The site on large ribosomal subunit protein eL31 from the TACK group poses a mixed chemical problem. Its β-strands present aliphatic and aromatic side chains alongside polar backbone groups, and lysines and arginines border them, so a binder has to cover a nonpolar surface while accommodating positive charge. The series below compares variants of a 94-residue minibinder against this site. Nothing here is tested in the laboratory: all structures and effects on binding are computed predictions.

Target sequence: MPSSKSEGIYIIPLRRVYMAKGRRDRGKRAIRYIRKFLERHLGGRVLLDPYISSYVYQRKIEKPPRYIVVKFMRIDEGVYKAMLAFLVKR

Starting binder sequence: NEEEEDEDLPPDLVPPDIQPLVEYLGEDPRFSERQKGSILSVLARMKDRAKLKRFSDAVLAAARELSGEAFDRAVDAAIDEGRAIARAERAAAQ

A model of the two together, with the target as the first chain:
Amino acid sequence: MPSSKSEGIYIIPLRRVYMAKGRRDRGKRAIRYIRKFLERHLGGRVLLDPYISSYVYQRKIEKPPRYIVVKFMRIDEGVYKAMLAFLVKR
Amino acid sequence: NEEEEDEDLPPDLVPPDIQPLVEYLGEDPRFSERQKGSILSVLARMKDRAKLKRFSDAVLAAARELSGEAFDRAVDAAIDEGRAIARAERAAAQ
């Protein structure tokens, strides 16, 4: 299921990640989910920009965000970089 | 009230003709956080491509042509319409 697109945007729902038990592990699960989501749909290795981790691990958010908006671009054959497109509080 | 929204979310990739709206949401400080979240929810739920494009065009037109209270009203009206369309689509699919 590789994507032929060299760039694009995904709106990734995070609700299922947050329904699992273990609130302290939400950030780790979200990062893994985001990476696997993108690798599955793009058909290659995905390098996550560190700001995605910062967004997911926001310490002051009691209710985690329902979506993360991620922009990707192909930087090499079979290799993509993913960046936070913009900040969404809810 | 949103328990059924997990069912069959959009197929992943934001369509190229909708990408300008998504990028613009991150650039224009006039959108409130509530408006941004609502717009993203419409984009994630609405399946009809033509209606999705019309929704996107309405929001971008408001940003281009309006300001202040008129801008807020136009954006909120577009959101309300988009929510109604997505709700109708979900009902028809059941």
């Amino acid at each position: 299921m590789p994507s032929s697109k060299s760039e694009g945007i995904y709106i990734i729902p995070l609700r299922r990640v947050y329904m699992a038990k273990g609130r302290r592990d939400r950030g780790k699960r979200a990062i893994r989910y985001i990476r696997k989501f993108l690798e599955r749909h793009l058909g290659g290795r995905v390098l996550l920009d560190p700001y995605i981790s910062s967004y997911v691990y926001q310490r002051k958010i009691e209710k985690p965000p329902r979506y993360i908006v991620v922009k990707f671009m192909r930087i090499d054959e079979g290799v993509y970089k993913a960046m936070l497109a913009f900040l969404v509080k809810r | 009230n949103e328990e059924e929204e997990d069912e069959d979310l959009p197929p992943d990739l934001v369509p190229p003709d909708i990408q300008p709206l998504v990028e613009y949401l991150g650039e224009d400080p006039r959108f409130s956080e509530r408006q941004k979240g609502s717009i993203l929810s419409v984009l994630a739920r609405m399946k009809d491509r033509a209606k999705l494009k019309r929704f996107s065009d309405a929001v971008l037109a408001a940003a281009r042509e309006l300001s202040g209270e008129a801008f807020d009203r136009a954006v909120d009206a577009a959101i309300d319409e988009g929510r109604a369309i997505a709700r109708a689509e979900r009902a028809a699919a059941q």

In the starting model, acidic residues of binder helix 1 face target Arg15 and Arg66, the following loop runs along the strand carrying target Ile9, and helices 2 and 3 reach target Ile9, Ile11, Val69, Phe86 and Lys89. Each mutant is compared with the parent sequence, meaning the best design at that point, and its substitutions are carried forward only if it ranks higher. All substitutions are in the binder.

## Mutant 1

Asp6Glu + Leu13Glu is predicted to be tolerated, and the parent sequence stands. In the binder loop, Leu13 lies against target Lys5, Gly8, Tyr10 and Phe72. Glu13 keeps the aromatic contacts and forms a salt bridge with the lysine, which may offset its lower hydrophobicity. In helix 1, Glu6 leaves target Arg15 and only grazes Arg16.

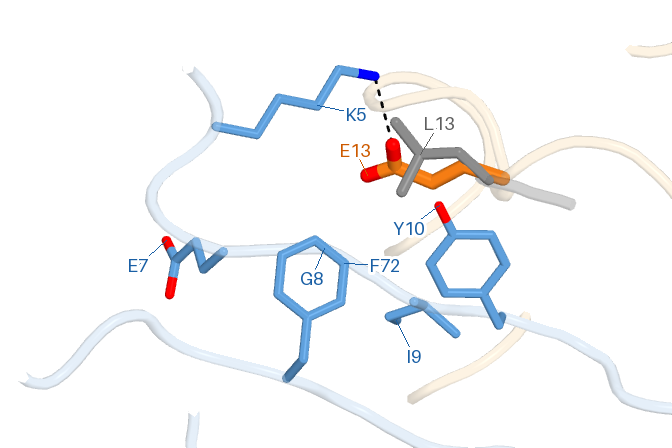
Leu13Glu, with the old side chain in gray, the new one in orange, and target residues including Lys5, Tyr10 and Phe72 in blue. The close-ups each come from a single predicted structure, whose polar contacts are dashed; the description keeps to bonds found in a majority of the models.

## Mutant 2

With Asp12Tyr + Glu33Asp + Leu43Ile, predicted binding is improved, and all three substitutions are carried forward. Loop residue Asp12 hardly reaches target Tyr10, whereas Tyr12 rests against target Ile11 and makes a backbone-to-backbone hydrogen bond with it. In helix 3, Asp33 retains the contact with target Lys89, and Ile43 loses that with target Ile11. Extended backbone pairing is a plausible source of the gain, although no substitution is isolated.

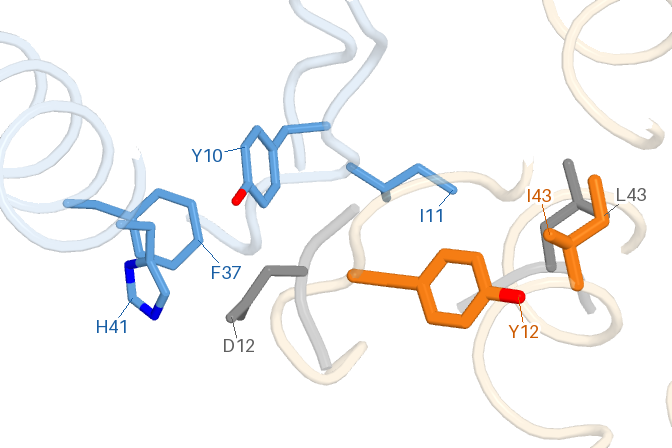
Asp12Tyr and Leu43Ile with target Tyr10, Ile11, Phe37 and His41.

## Mutant 3

Leu9Trp + Val14Phe is predicted to be severely damaging. In the parent loop, Leu9 touches target Tyr67, while Val14 pairs with the backbone of target Ile9 and nestles against Ile9 and Ile11. The mutant cannot be placed reliably on the target, so crowding by the larger rings is only an inference.

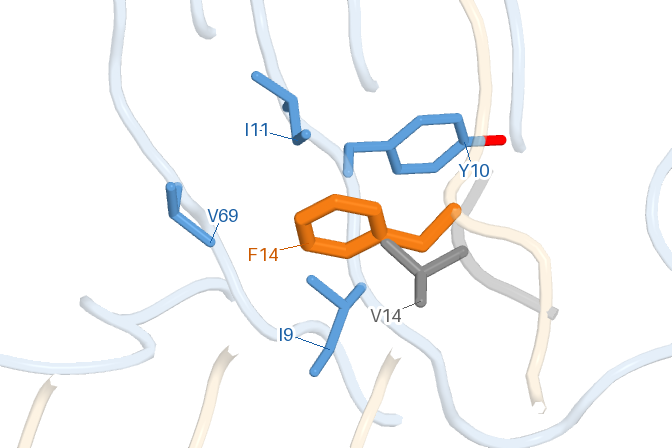
Val14Phe with target Ile9, Tyr10, Ile11 and Val69.

## Mutant 4

Asp33Thr + Leu40Tyr reduces predicted binding. From helix 3, Leu40 spans target Ile11, Tyr67, Val69 and Phe86; Tyr40 loses the last of these, and Thr33 gives up target Lys89. Binder Tyr12 and Leu25 also lose their packing against target Ile11 and Phe86, respectively, suggesting that the bulkier ring may disturb the surrounding fit.

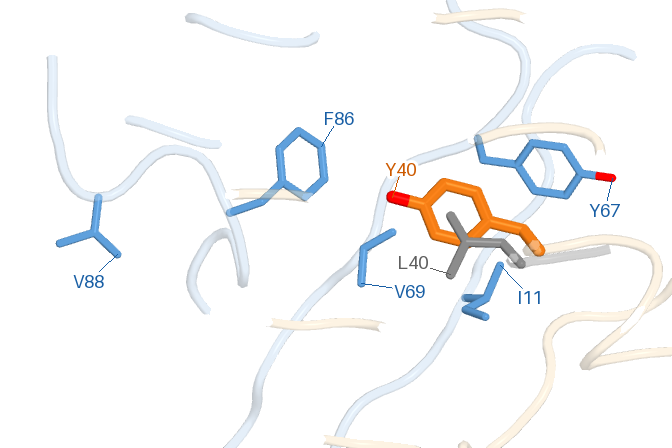
Leu40Tyr among target Ile11, Tyr67, Val69 and Phe86.

## Mutant 5

For Glu4Tyr + Val14Tyr + Lys36Val, predicted binding is sharply reduced, and no dependable arrangement of the complex emerges. In the parent, Glu4 has no lasting target contact and Lys36 only skims target Phe86. Suspicion therefore falls on replacing binder Val14, which sits directly against the target strand, though its effect is not separated from the others.

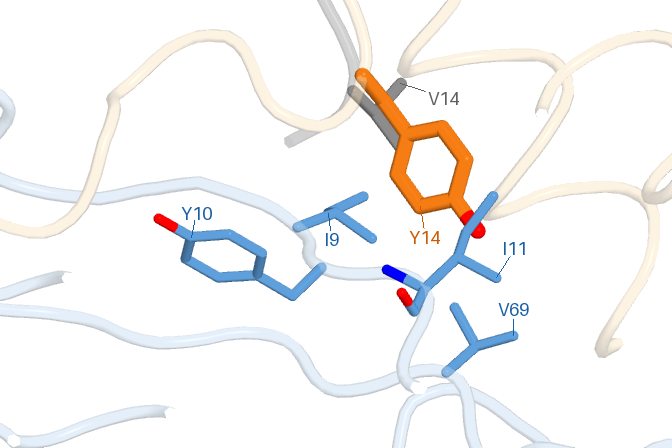
Val14Tyr, laid onto the parent's pose, with target Ile9, Tyr10, Ile11 and Val69.

## Mutant 6

Asp33Gln + Ser67Glu leaves predicted binding essentially unchanged and is not retained. Gln33 drops the contact between binder Asp33 and target Lys89, and binder loop position 67 makes no stable contact in either form. That lysine contact appears to contribute little.

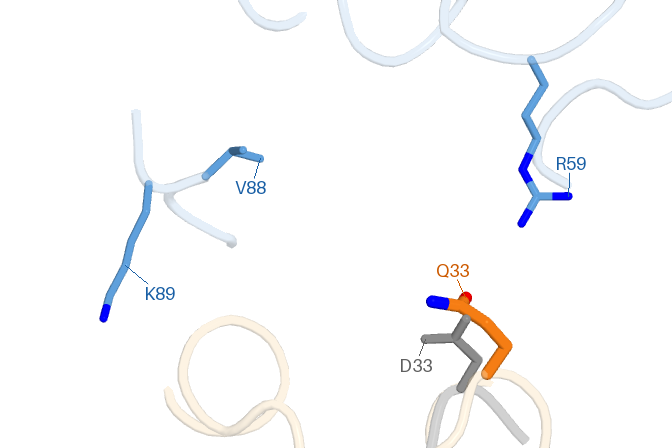
Asp33Gln with target Arg59, Val88 and Lys89.

## Mutant 7

Asp8Trp + Leu13Phe + Gln19Tyr is predicted to be highly damaging. In the loop, Trp8 firms up a marginal contact with target Arg15, and Phe13 adds target Lys5 and Gly8 to Tyr10 and Phe72. In helix 2, Tyr19 reaches target Gly8 as well as Ile9, while binder Glu23 loses that isoleucine. These changes, mostly gains, do not explain so large a decline.

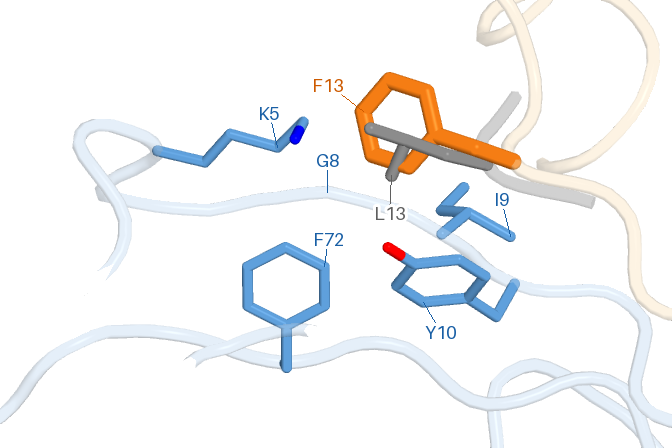
Leu13Phe with target Lys5, Gly8, Tyr10 and Phe72.

## Mutant 8

Predicted binding is reduced by Asp8Glu + Gly26Ser. Glu8 loses the loop's faint contact with target Arg15, while Ser26 in helix 2 settles against target Phe86, which the glycine scarcely reaches. Neither change offers a clear cause.

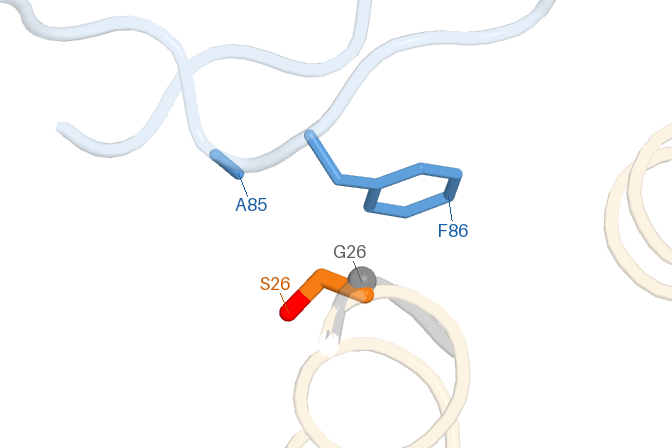
Gly26Ser with target Ala85 and Phe86.

## Mutant 9

Asp33Arg + Gly37Tyr is predicted to be advantageous and becomes the parent sequence. In helix 3, position 33 switches from target Lys89 to Arg90. Tyr37 lies against target Tyr67, where the glycine only brushes Arg66, Tyr67 and Val88. Elsewhere, binder Asp8 gains a salt bridge with target Arg15. Any of these could contribute, but charge complementarity cannot explain a benefit from setting one arginine beside another.

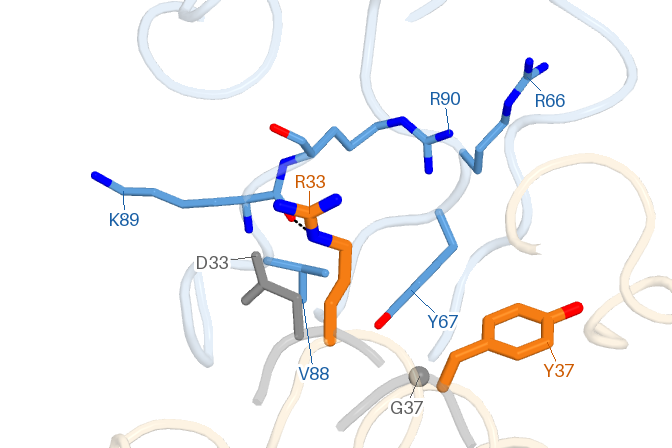
Asp33Arg and Gly37Tyr with target Arg66, Tyr67, Val88, Lys89 and Arg90.

## Mutant 10

With Leu13Glu + Arg33Gln, predicted binding is reduced. Glu13 again forms a salt bridge with target Lys5 and keeps Tyr10, but this time loses Phe72. Gln33 leaves target Arg90 for a glancing contact with Val88. Both new residues appear in tolerated mutants of earlier parents, so the cost may lie in the lost aromatic contact, the removal of the binder's arginine, or both.

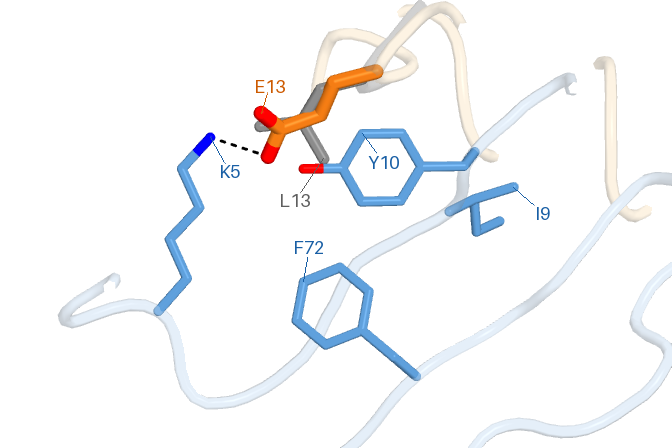
Leu13Glu with target Lys5, Ile9, Tyr10 and Phe72.

## Mutant 11

Glu3Ile + Arg33Lys is predicted to be tolerated, without displacing the parent sequence. Lys33 preserves the contact with target Arg90, and position 3 in helix 1 has no persistent partner before or after. Either long basic side chain seems to serve at binder position 33.

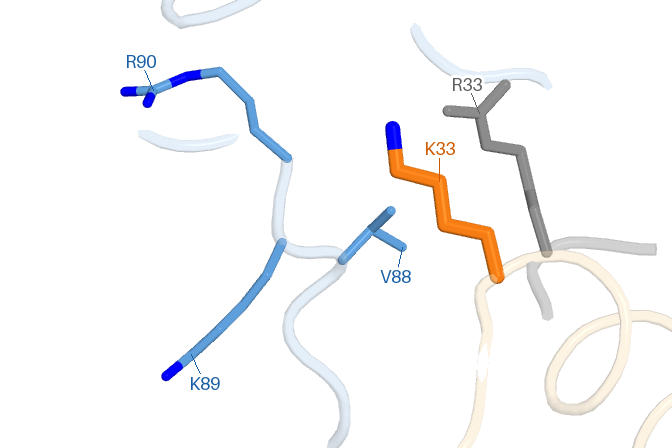
Arg33Lys with target Val88, Lys89 and Arg90.

## Mutant 12

Pro11Val + Val14Leu greatly reduces predicted binding. The parent's Pro11 sits against target Pro13 and Phe37, and its Val14 against target Ile9 and Ile11; the mutant has no well-defined placement. Both substitutions remain nonpolar, which suggests that the loop depends on shape, whether proline's constrained ring, valine's compact β-branching, or both.

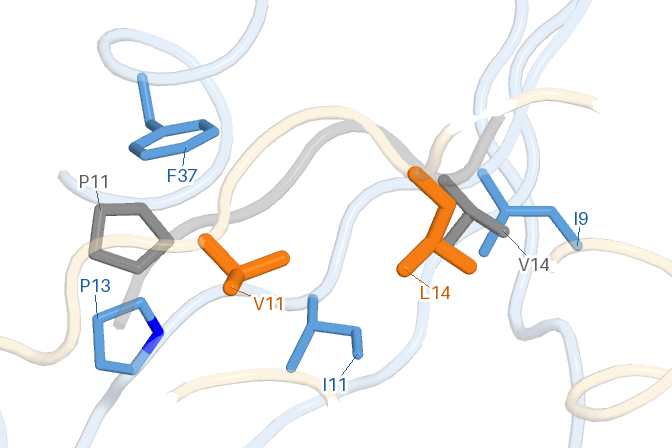
Pro11Val and Val14Leu with target Ile9, Ile11, Pro13 and Phe37.

## Mutant 13

Arg33Tyr + Leu40Ile is predicted to be damaging. Ile40 keeps target Ile11 and Phe86 but trades Tyr67 for Val69, and Tyr33 touches target Val88 as well as Arg90. Binder Tyr37 gains a hydrogen bond to target Tyr55, and binder Ile43 reaches target Ile11. However, binder Asp8 loses its packing and salt bridge with target Arg15, which, with the altered fit at position 40, may outweigh the additions.

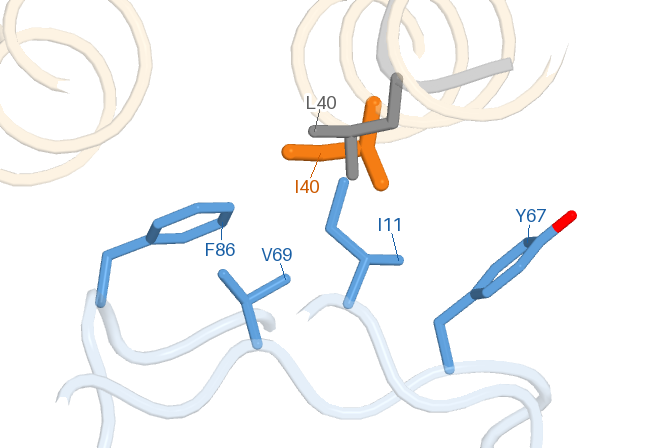
Leu40Ile among target Ile11, Tyr67, Val69 and Phe86.

## Mutant 14

Predicted binding is strongly reduced for Asp8Phe + Leu40Lys, and the binder's position becomes uncertain. The first substitution removes the carboxylate paired with target Arg15. The second puts a charge where leucine meets target Ile11, Tyr67 and Phe86, a largely nonpolar patch in which burying lysine would probably be costly.

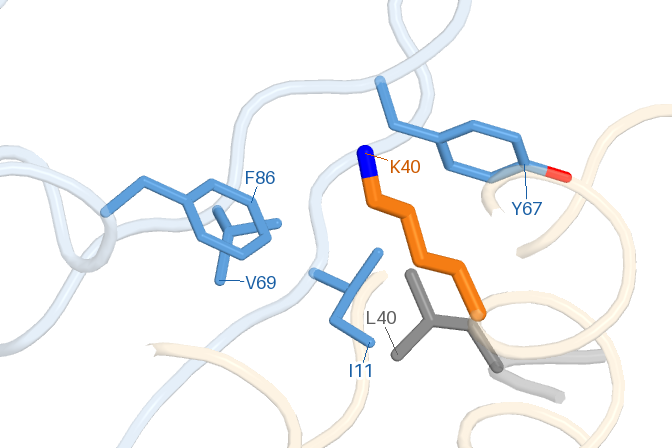
Leu40Lys with target Ile11, Tyr67, Val69 and Phe86.

## Mutant 15

Glu4Gln + Asp8Thr + Leu13Met is predicted to be very damaging. Met13 keeps leucine's contacts with target Tyr10 and Phe72, and binder position 4 remains unengaged. The visible loss is at Thr8, which neither touches target Arg15 nor pairs with its charge. This points to the salt bridge, although a poorer methionine fit is not excluded.

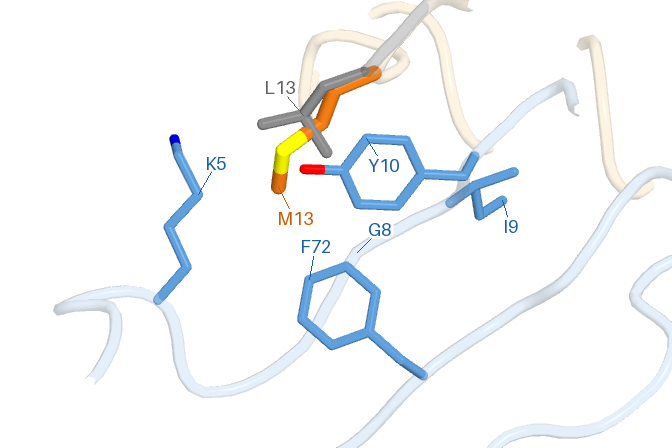
Leu13Met with target Lys5, Gly8, Tyr10 and Phe72.

## Mutant 16

Glu3Pro + Leu13Tyr + Leu40Lys brings a large reduction in predicted binding, with no trustworthy model of the complex. Lysine again replaces the leucine facing target Ile11, Tyr67 and Phe86, and a larger ring replaces the leucine beside target Tyr10 and Phe72. Proline could also unsettle binder helix 1. These possible costs cannot be separated.

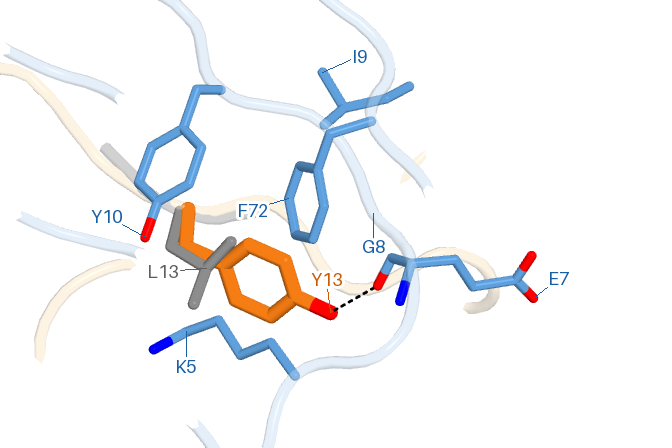
Leu13Tyr with target Lys5, Glu7, Tyr10 and Phe72.

## Mutant 17

Glu4Val + Val22Phe is predicted to be damaging. In helix 2, Val22 contacts target Ile9 and Phe86, and Phe22 extends to Ile11 and Val69 too; binder position 4 remains without a partner. The binder shifts, picking up target Ile12 through Pro11 and target Arg66 and Val88 through Tyr37. Meanwhile, binder Asp8 and Leu9 lose target Arg15 and Tyr67, respectively. The ring may be accommodated at the expense of these loop interactions, including the salt bridge.

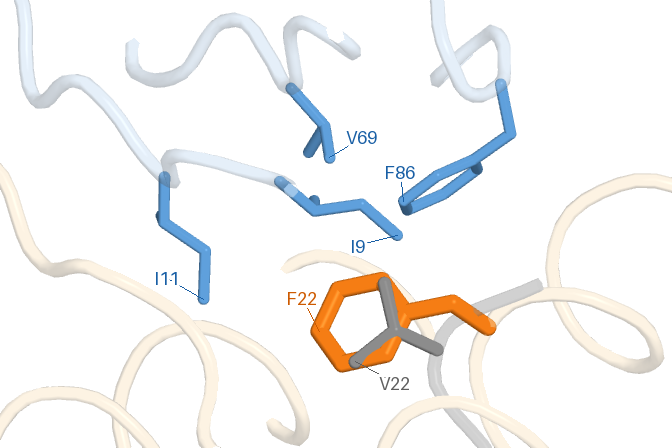
Val22Phe with target Ile9, Ile11, Val69 and Phe86.

## Mutant 18

Tyr37Gly + Ala44Met improves predicted binding, and both substitutions are kept. In helix 3, Ala44 makes no consistent contact, whereas Met44 reaches target Ile11, Pro13 and Tyr67. Gly37 gives up tyrosine's packing against target Tyr67 and only skims the surface. The loop adjusts: Asp8 moves its packing from target Arg15 to Arg16, Pro11 exchanges target Pro13 for Ile12, and Leu9 leaves target Tyr67. The flexible methionine plausibly fills nonpolar space beyond alanine's reach, though the return to glycine may also contribute.

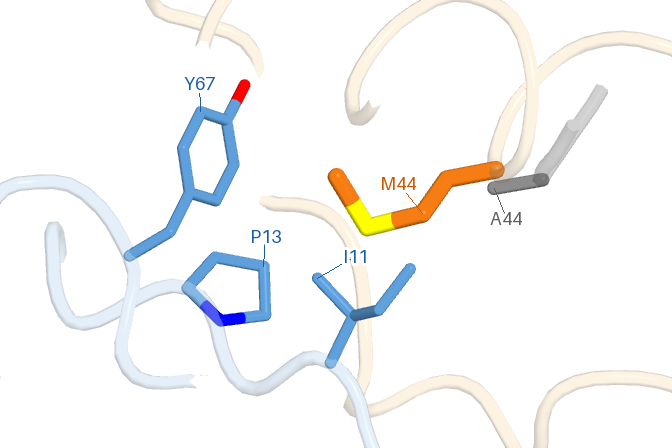
Ala44Met with target Ile11, Pro13 and Tyr67.

## Mutant 19

Leu13Pro + Gly26Gln is predicted to be severely damaging. Pro13 retains target Tyr10 but loses Lys5 and Phe72, while Gln26 leans on target Phe86 where glycine hardly touches it. The binder shifts, so that its Val22 and Leu25 lose target Phe86 and its Arg33 loses target Lys89. Proline may distort the paired backbone, and a side chain at position 26 may hinder the seating of helix 2.

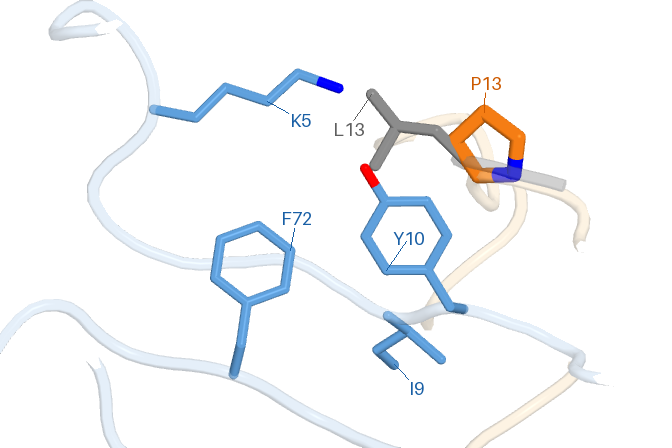
Leu13Pro with target Lys5, Ile9, Tyr10 and Phe72.

## The resulting design

Mutant 18 is the best design overall, with predicted binding far better than that of the start. Its net substitutions are Asp12Tyr + Glu33Arg + Leu43Ile + Ala44Met, and its interface is modelled with confidence.

Final binder sequence: NEEEEDEDLPPYLVPPDIQPLVEYLGEDPRFSRRQKGSILSVIMRMKDRAKLKRFSDAVLAAARELSGEAFDRAVDAAIDEGRAIARAERAAAQ

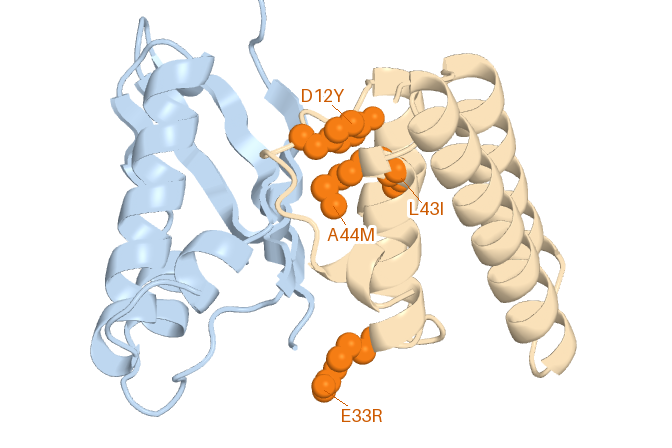
The whole final complex, with the target in pale blue, the binder in pale orange, and side chains that differ from the start as orange spheres.

The predictions favor a binder loop that pairs with the target strand, with backbone hydrogen bonds from binder Tyr12 to target Ile11 and from binder Val14 to target Ile9. Every mutant that enlarges Val14 fares much worse, though each carries other substitutions. Alongside, the preferred binder residues are Pro11 against target Ile12 and Phe37, and Leu13 against target Lys5, Tyr10 and Phe72. A short acidic side chain is favored at binder position 8, where aspartate can pair with target Arg15 or Arg16.

On the helices, the predictions favor aliphatic side chains over the target's nonpolar face. Binder Val22 and Leu25 cover target Phe86, binder Leu40 spans target Ile11, Tyr67 and Phe86, and binder Met44 extends this cover to target Pro13. At the margins, binder Gln19 and Glu23 lie against target Ile9, and arginine or lysine at binder position 33 suits the target's C-terminal end.

The changes to avoid, judged from combined substitutions, are extra bulk at binder positions 14, 22 and 26, aromatic residues or proline at 13, loss of aspartate at 8, and charge or altered shape at 40. Added contacts alone are a poor guide: the predictions favor those that leave the backbone pairing, the salt bridge and the central nonpolar packing in place.